Mutations at the interface between a nanobody and prephenate dehydrogenase

The starting design is a 124-residue nanobody that sits against a helical surface of prephenate dehydrogenase from Pseudomonadota, using its CDR3 and CDR1 loops. All structures and outcomes here are computed predictions, not laboratory measurements.

Target sequence: MHDSVIDRLNDTLKELYHQAIDADKKLAALRAKGQAKFSAVLREDSDFITHADHFMPYVAELAEELELLSSSSEAEYQALLTRMVHKIQLLATTLGQFMRLD

Starting nanobody: QVQLVESGGGLVQAGGSLKVSCAASGRGFSDFAMAWFRQAPGKEREFVSGISRDGSTNYADSVKGRFTISRDNTKNTVSLQMDSLKPEDTAVYYCAAKLGVGGRVWSPRIIWYWGQGTQVTVSS

Predicted starting complex, target first:
Amino acid sequence: MHDSVIDRLNDTLKELYHQAIDADKKLAALRAKGQAKFSAVLREDSDFITHADHFMPYVAELAEELELLSSSSEAEYQALLTRMVHKIQLLATTLGQFMRLD
Amino acid sequence: QVQLVESGGGLVQAGGSLKVSCAASGRGFSDFAMAWFRQAPGKEREFVSGISRDGSTNYADSVKGRFTISRDNTKNTVSLQMDSLKPEDTAVYYCAAKLGVGGRVWSPRIIWYWGQGTQVTVSS
């Protein structure tokens, strides 16, 4: 019943995946120069379970959540969707800010 | 982008065996859980078998014990060995990829990449 929402989220995840590839390459290059020192790319108080020093693990968490959303009951759907949208917005914003750093 | 190309389909007699293979090109094959789906004429595409990133396997009840899925991350391939074939196994077999660890949920809607399919025909 929620097919168009799942399709749109899936397209968004594909975009985030490609952005994470590029961001993780940039991050690796900065670390090779000693110019990136943080141990996690998102704050620990985010809604993510993942706490990683690069972006791809966060995209993977969202992909697993899309699986849950696609098979969720009507009772669970709205809460899962709301949380997932907030996490996507945070990750997308963080990726965008990071890629603009020189 | 990942491109998936199936091969190995053909005509085989009931009781026979056939191996289909899927070659992946592009980046990040090891990021994906891989699966085989099949579609017979006039039917919906159905899950056949999946293999997670860590090698854990999953099978539809109709093929369990007869089919074996495997993957080789160094060659970027996934294979399906099909034994004791039945006429009911006749279908186009599709290779599929989804991002993530690969739970037991194999919805066509969350699949990111599909191959073009390979025909398997099992005669009586």

Numbering is sequential along each chain and follows no antibody scheme. In the binder's CDR1, D31 and F32 meet target Y17. In CDR3, binder L99 and W112 also reach Y17, while K98 forms a salt bridge with target E67, and R109 with target D3 and D7. Binder V105 and I110 lie against the target around L66 and E67. Each step is compared with the baseline, the best design so far.

Step 1 makes R27K in CDR1, where the arginine sits near the similarly charged target K25. Predicted binding is essentially unchanged, and R27 stays. Lysine leaves a positive charge beside K25, so any repulsion probably persists.

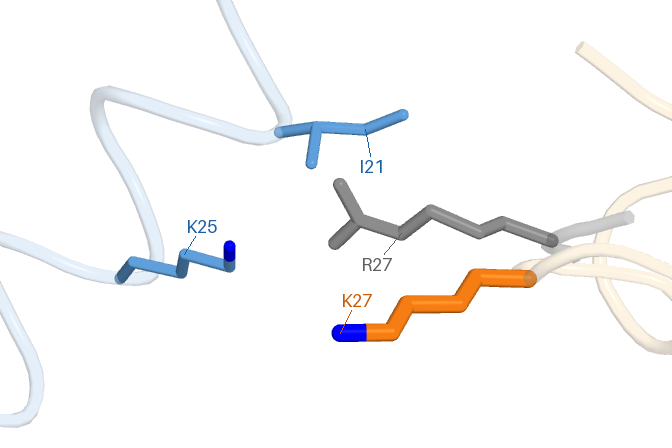
R27K near target I21 and K25, with the old side chain gray, the new one orange and target residues blue. The close-ups each come from a single predicted structure, whose polar contacts are dashed; a bond that most other predictions lack is treated as absent in the text.

Step 2, W112Y, replaces a CDR3 tryptophan that hydrogen-bonds to target N10 and rests against L13, K14 and Y17. The mutation is predicted to diminish binding and is dropped. No reliable placement of the binder emerges. Tyrosine, though also aromatic, may be unable to reproduce the fit of the larger ring system.

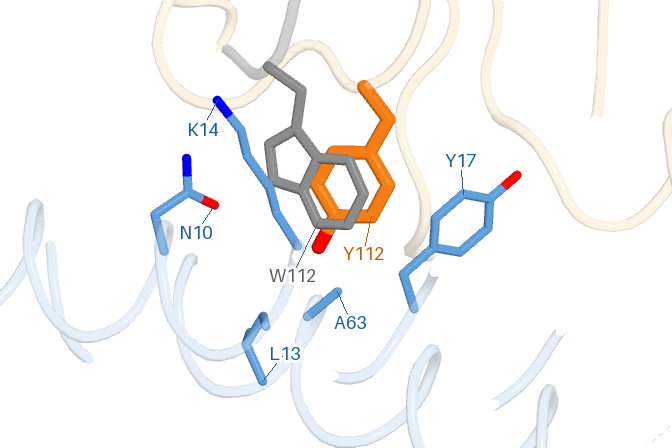
W112Y among target N10, L13, K14 and Y17.

In step 3, L99G removes a CDR3 side chain that touches target Y17, V59 and A63. Modelled binding holds level, and the baseline keeps its leucine. Glycine only grazes target A63 and E67, and binder D31 loses its hydrogen bond to Y17. Gains elsewhere may compensate: binder R109 packs against target D7, while target K14 gains contact with binder Y113 and a backbone hydrogen bond with W112.

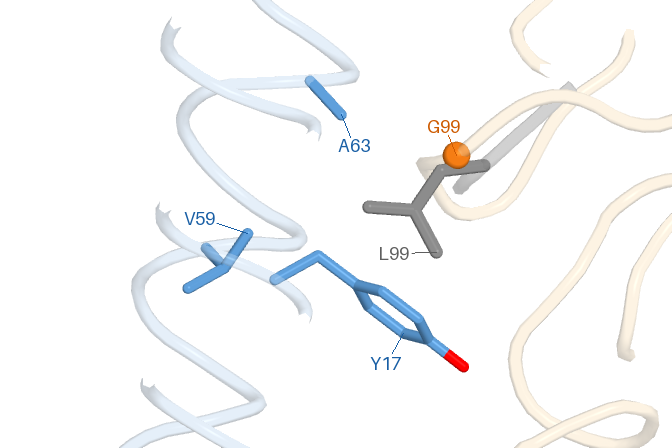
L99G beside target Y17, V59 and A63.

Step 4 pairs D31G with R109K. Binder D31 hydrogen-bonds to and leans on target Y17, while R109 touches target D3 and I6 and forms salt bridges with D3 and D7. Together the mutations are predicted to diminish binding, and neither is kept. The arrangement of the complex becomes uncertain. Either the missing aspartate or the shorter reach of lysine could be responsible.

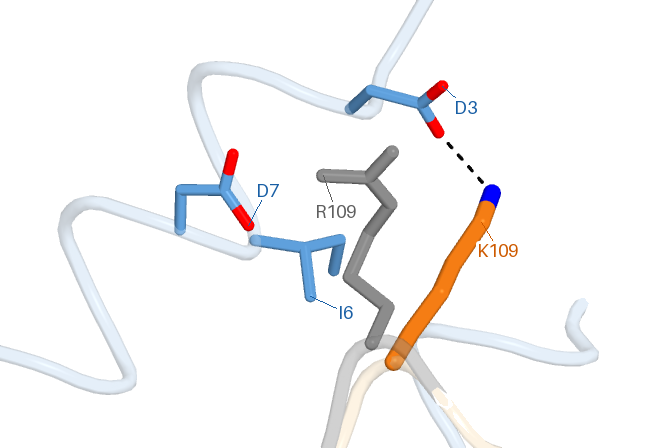
R109K beside target D3, I6 and D7.

Step 5 introduces W112I, again replacing the tryptophan that meets target N10, L13, K14 and Y17. This is predicted to boost binding, and the variant becomes the baseline. Isoleucine rests against K14 and makes a backbone hydrogen bond to it, while binder R109 and I111 gain backbone hydrogen bonds to N10. Binder L99 trades target A63 for L13, and K98 loses its packing against target E67. A compact, branched side chain may let the loop backbone settle against the helix better than either aromatic residue does.

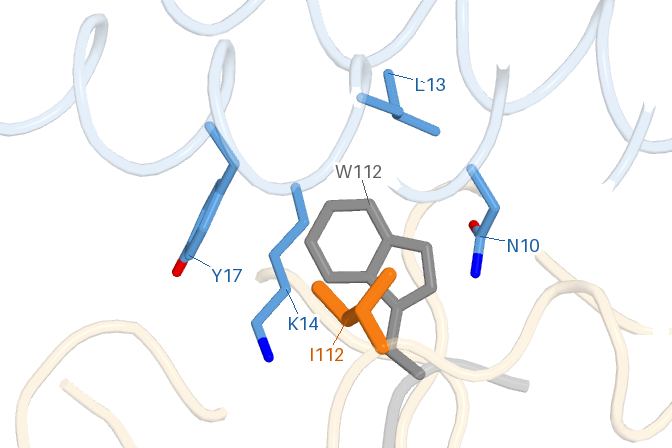
W112I among target N10, L13, K14 and Y17.

Step 6 combines S52N, at a CDR2 position without persistent target contact, and G102F, at a CDR3 glycine that brushes target E64 and E67. The pair is predicted to diminish binding sharply and is discarded. There is no dependable structure to interpret, and this step cannot separate the two effects.

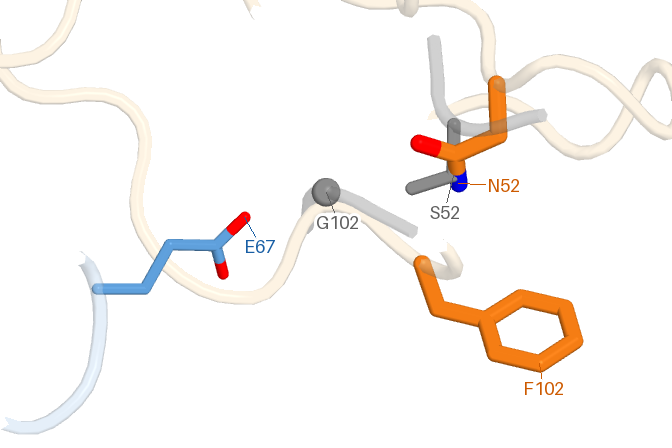
G102F and S52N, shown with target E67.

In step 7, V101R changes a CDR3 residue that makes a backbone hydrogen bond to target E64. Computed binding hardly moves, so the baseline stands. Arginine lies against E64 and forms a salt bridge, but the attraction may be offset by the cost of ordering a flexible side chain and stripping water from the charges.

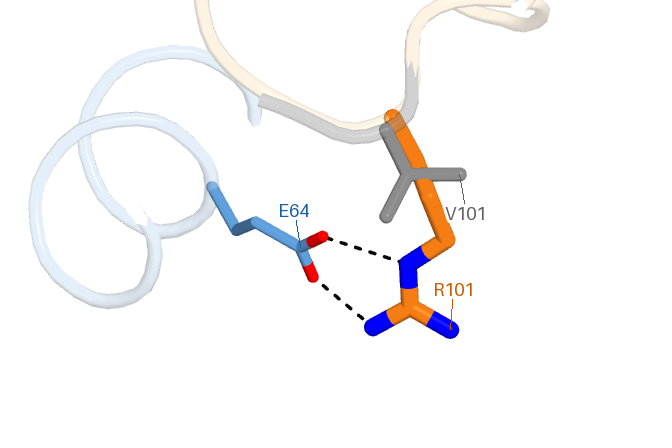
V101R beside target E64.

Step 8 makes S107N at a CDR3 serine with no lasting target contact. The predicted effect is neutral, and the serine stays. Asparagine just reaches target S70, and binder R109 adds packing against target D7, apparently too little to matter.

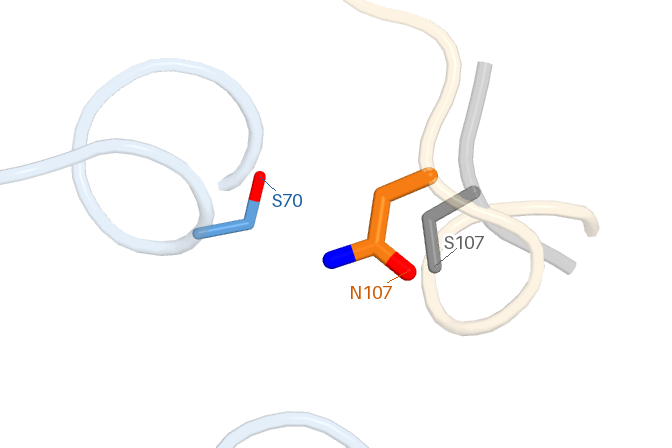
S107N near target S70.

Step 9 joins A33S with V101R. Binder A33, in CDR1, has no stable target contact, and V101 has its backbone hydrogen bond to target E64. The combination is predicted to boost binding, and both mutations join W112I in the baseline. R101 keeps the hydrogen bond and packs against E64, and binder K98 regains its packing against target E67. Since V101R alone is neutral on the same background, A33S seems to contribute, by itself or together with the arginine. S33 still makes no stable target contact, so the contacts do not show how.

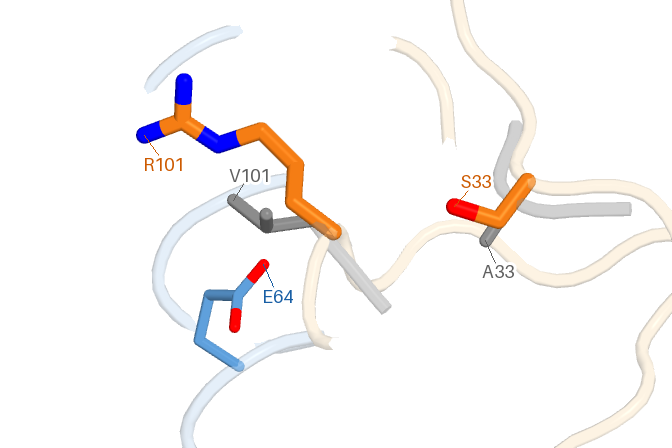
V101R and A33S, shown with target E64.

Step 10, G100V, adds a side chain where CDR3 skims target A63, E64 and E67. It is predicted to diminish binding greatly, and glycine is retained. The binder can no longer be placed with confidence. Valine may crowd the helix or prevent a backbone turn that glycine allows.

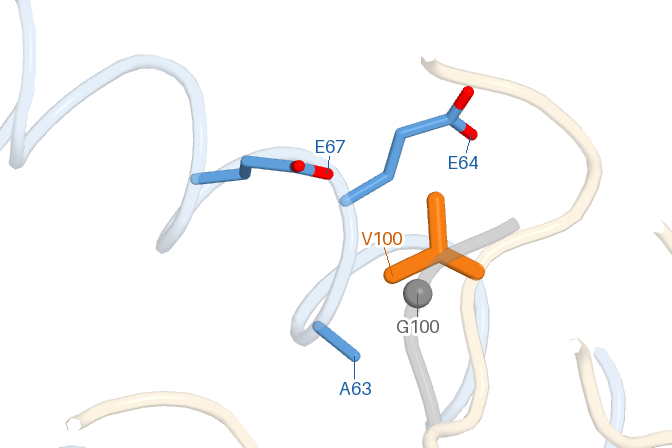
G100V beside target A63, E64 and E67.

In step 11, I111V shortens a CDR3 residue with a backbone hydrogen bond to target N10. Losing this one carbon is predicted to diminish binding, so I111 remains. The hydrogen bond survives, but binder V105 comes away from target E67, suggesting that isoleucine helps support the shape of the loop.

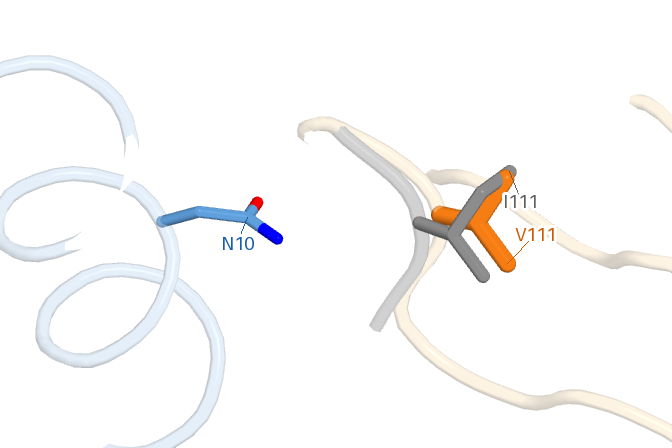
I111V beside target N10.

Step 12 makes Y113R in CDR3, where the tyrosine lies against target K14 and hydrogen-bonds to H18. Arginine is predicted to diminish binding severely and is not adopted. No trustworthy pose results. A likely cause is that it removes the ring and hydroxyl while bringing positive charge close to K14.

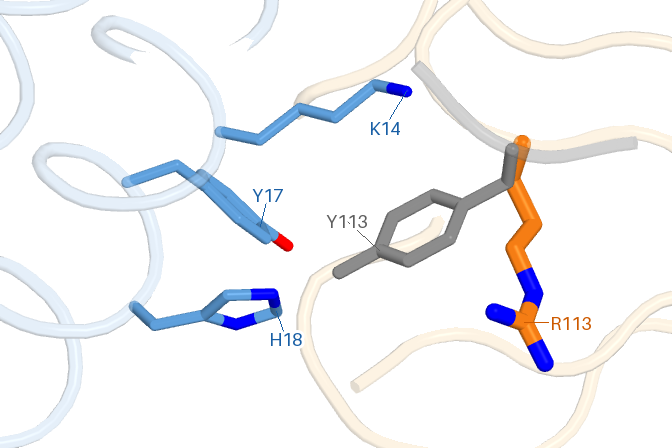
Y113R near target K14, Y17 and H18.

Step 13 applies S107N to the baseline that now includes A33S and V101R, where the serine still lacks a regular target contact. Predicted binding again stays about the same, and the mutation is left out. Asparagine brushes target S70, binder R101 gains a salt bridge with target E64, and binder G102 gains a backbone hydrogen bond to target E67. These added contacts bring no evident benefit.

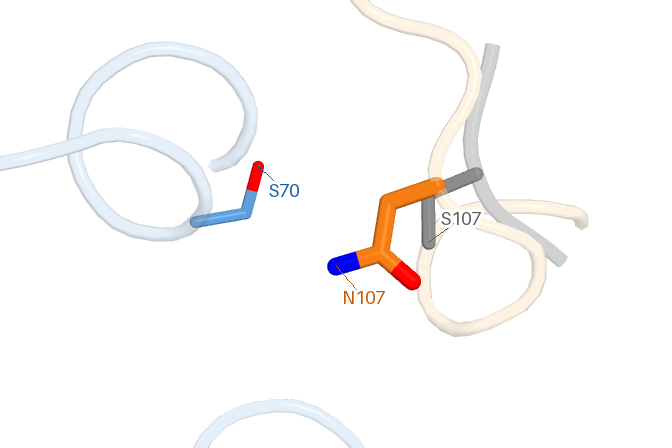
S107N beside target S70.

Step 14 alters CDR1 with R27P and F32Y. Binder R27 is close to the positive target K25, and F32 rests on target Y17. These mutations are predicted to diminish binding heavily, and both are dropped. The binding geometry is unresolved. Proline may distort the loop or the added hydroxyl may fit poorly, outweighing any relief of charge repulsion.

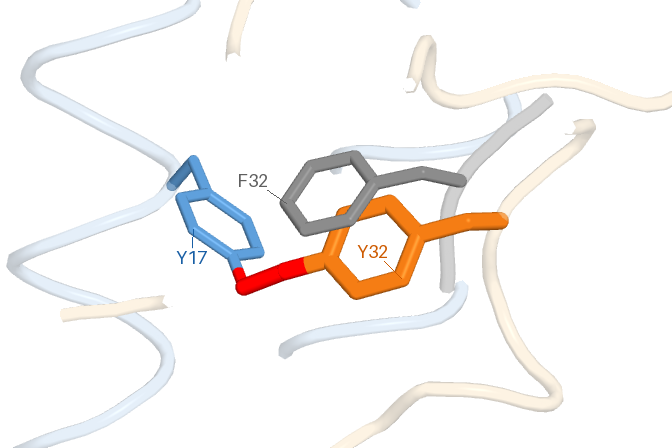
F32Y beside target Y17.

Step 15 makes D31G alone, removing the side chain that packs against and hydrogen-bonds to target Y17. It is predicted to diminish binding by a wide margin, so D31 stays. Glycine keeps only faint contact with Y17. Binder R27 gains a salt bridge with target D22, binder G28 a backbone hydrogen bond to Y17, and binder R109 contact with target I6, but these apparently cannot replace the aspartate. D31G may therefore also contribute to the loss in step 4.

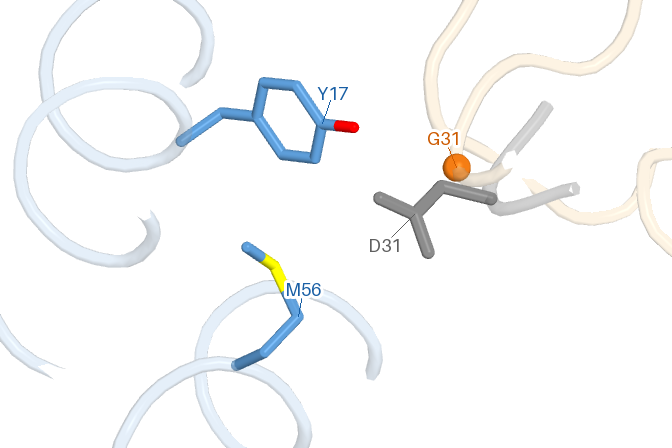
D31G near target Y17 and M56.

Step 16 combines K98R and G100K. Binder K98 packs against target E67 and pairs with its charge, while G100 lightly touches target A63, E64 and E67. The change is predicted to diminish binding steeply and is rejected. No convincing complex emerges, despite the acidic surroundings. As with G100V, a side chain at position 100 may not fit, although K98R could share the blame.

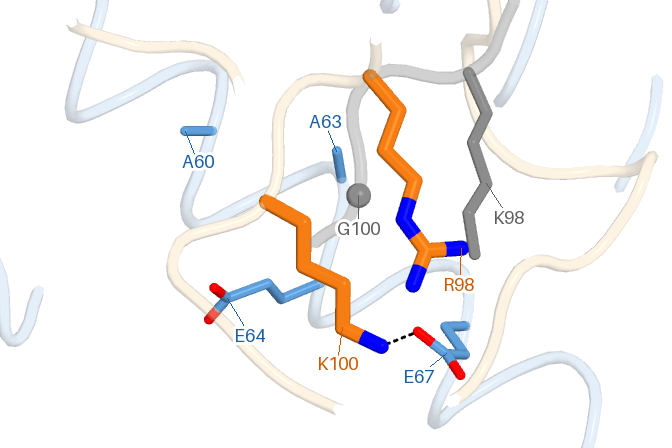
G100K and K98R near target A60, A63, E64 and E67.

In step 17, G102F alone replaces the glycine that grazes target E64 and E67. The mutation is predicted to boost binding and enters the baseline. Phenylalanine lies against E64, and binder R101 gains a salt bridge to the same residue. The ring may cover the glutamate's carbon chain and steady that pairing. This casts suspicion on S52N in step 6, though the baseline has also changed since then.

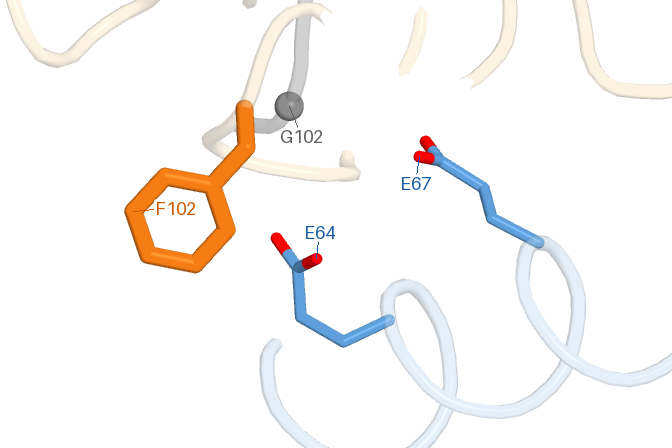
G102F beside target E64 and E67.

Step 18 introduces N58Y in CDR2 and G103Y in CDR3, where neither original residue touches the target consistently. Together they are predicted to diminish binding substantially, and the baseline is unchanged. Y58 makes no regular contact. Y103 packs against target E67 and L68 and makes a backbone hydrogen bond to E67, and binder V105 reaches target S71. However, binder L99, F102 and I112 lose their packing against target L13, E64 and K14, respectively. The new contacts may pull CDR3 out of position, but neither mutation is tested alone.

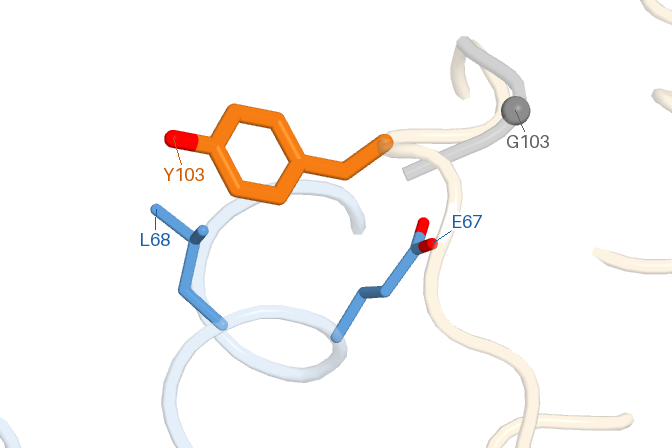
G103Y near target E67 and L68, with the old binder laid onto the new pose.

Step 19 applies Y113R to the baseline containing F102, where the tyrosine still touches target K14 and hydrogen-bonds to H18. Once more it is predicted to diminish binding greatly, and tyrosine is kept. The pose is again uncertain. The same result on two backgrounds supports the inference that arginine is poorly suited to the site beside K14.

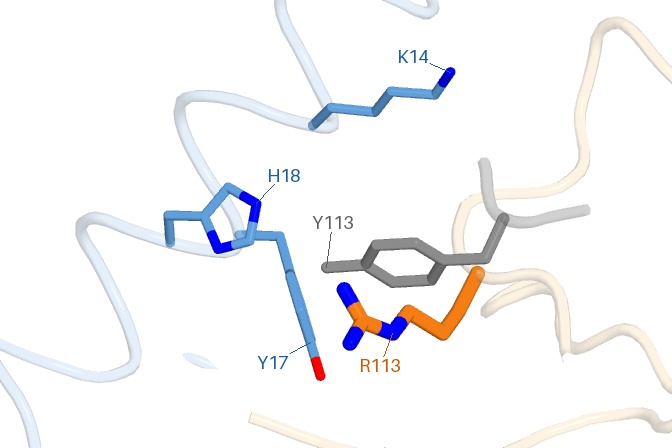
Y113R beside target K14, Y17 and H18.

The best design overall comes from step 17 and carries A33S, V101R, G102F and W112I. These mutations together are predicted to boost binding greatly over the start, with moderate confidence in the modelled interface.

Final nanobody: QVQLVESGGGLVQAGGSLKVSCAASGRGFSDFSMAWFRQAPGKEREFVSGISRDGSTNYADSVKGRFTISRDNTKNTVSLQMDSLKPEDTAVYYCAAKLGRFGRVWSPRIIIYWGQGTQVTVSS

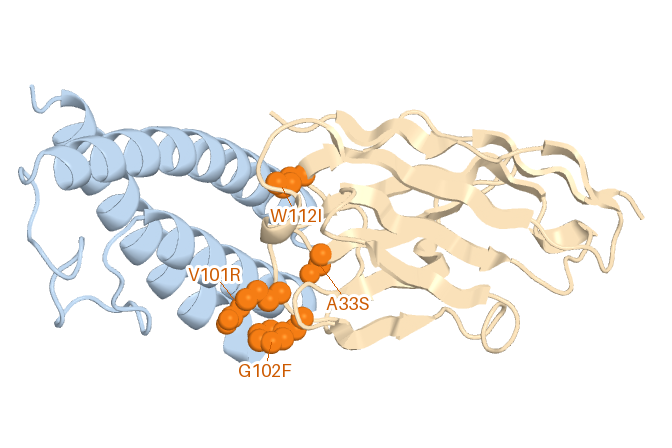
The whole final complex, with the target pale blue, the binder pale orange and side chains that differ from the start as orange spheres.

The predictions favor a binder whose CDR3 meets the target's acidic residues with positive side chains: K98 at target E67, R101 and R104 at E64, and R109 at D3 and D7. Nonpolar packing accompanies these pairs, with binder F102 on target E64, V105 on E67 and I110 on L66. Binder L99 covers target L13 and Y17, although its side chain is dispensable in the starting design. Along target N10, K14 and H18, the favored binder makes backbone hydrogen bonds and has isoleucine at 111 and 112, followed by tyrosine at 113. In CDR1, it keeps D31 and F32 against target Y17 and carries serine at 33 in combination with R101.

The predictions disfavor replacing binder G100, removing the D31 side chain, shortening I111, and placing tyrosine at 112 or arginine at 113. The pairs R27P with F32Y, S52N with G102F, and N58Y with G103Y also fare poorly. An extra salt bridge or hydrogen bond does not by itself ensure better predicted binding, so new contacts are best weighed against the packing they displace.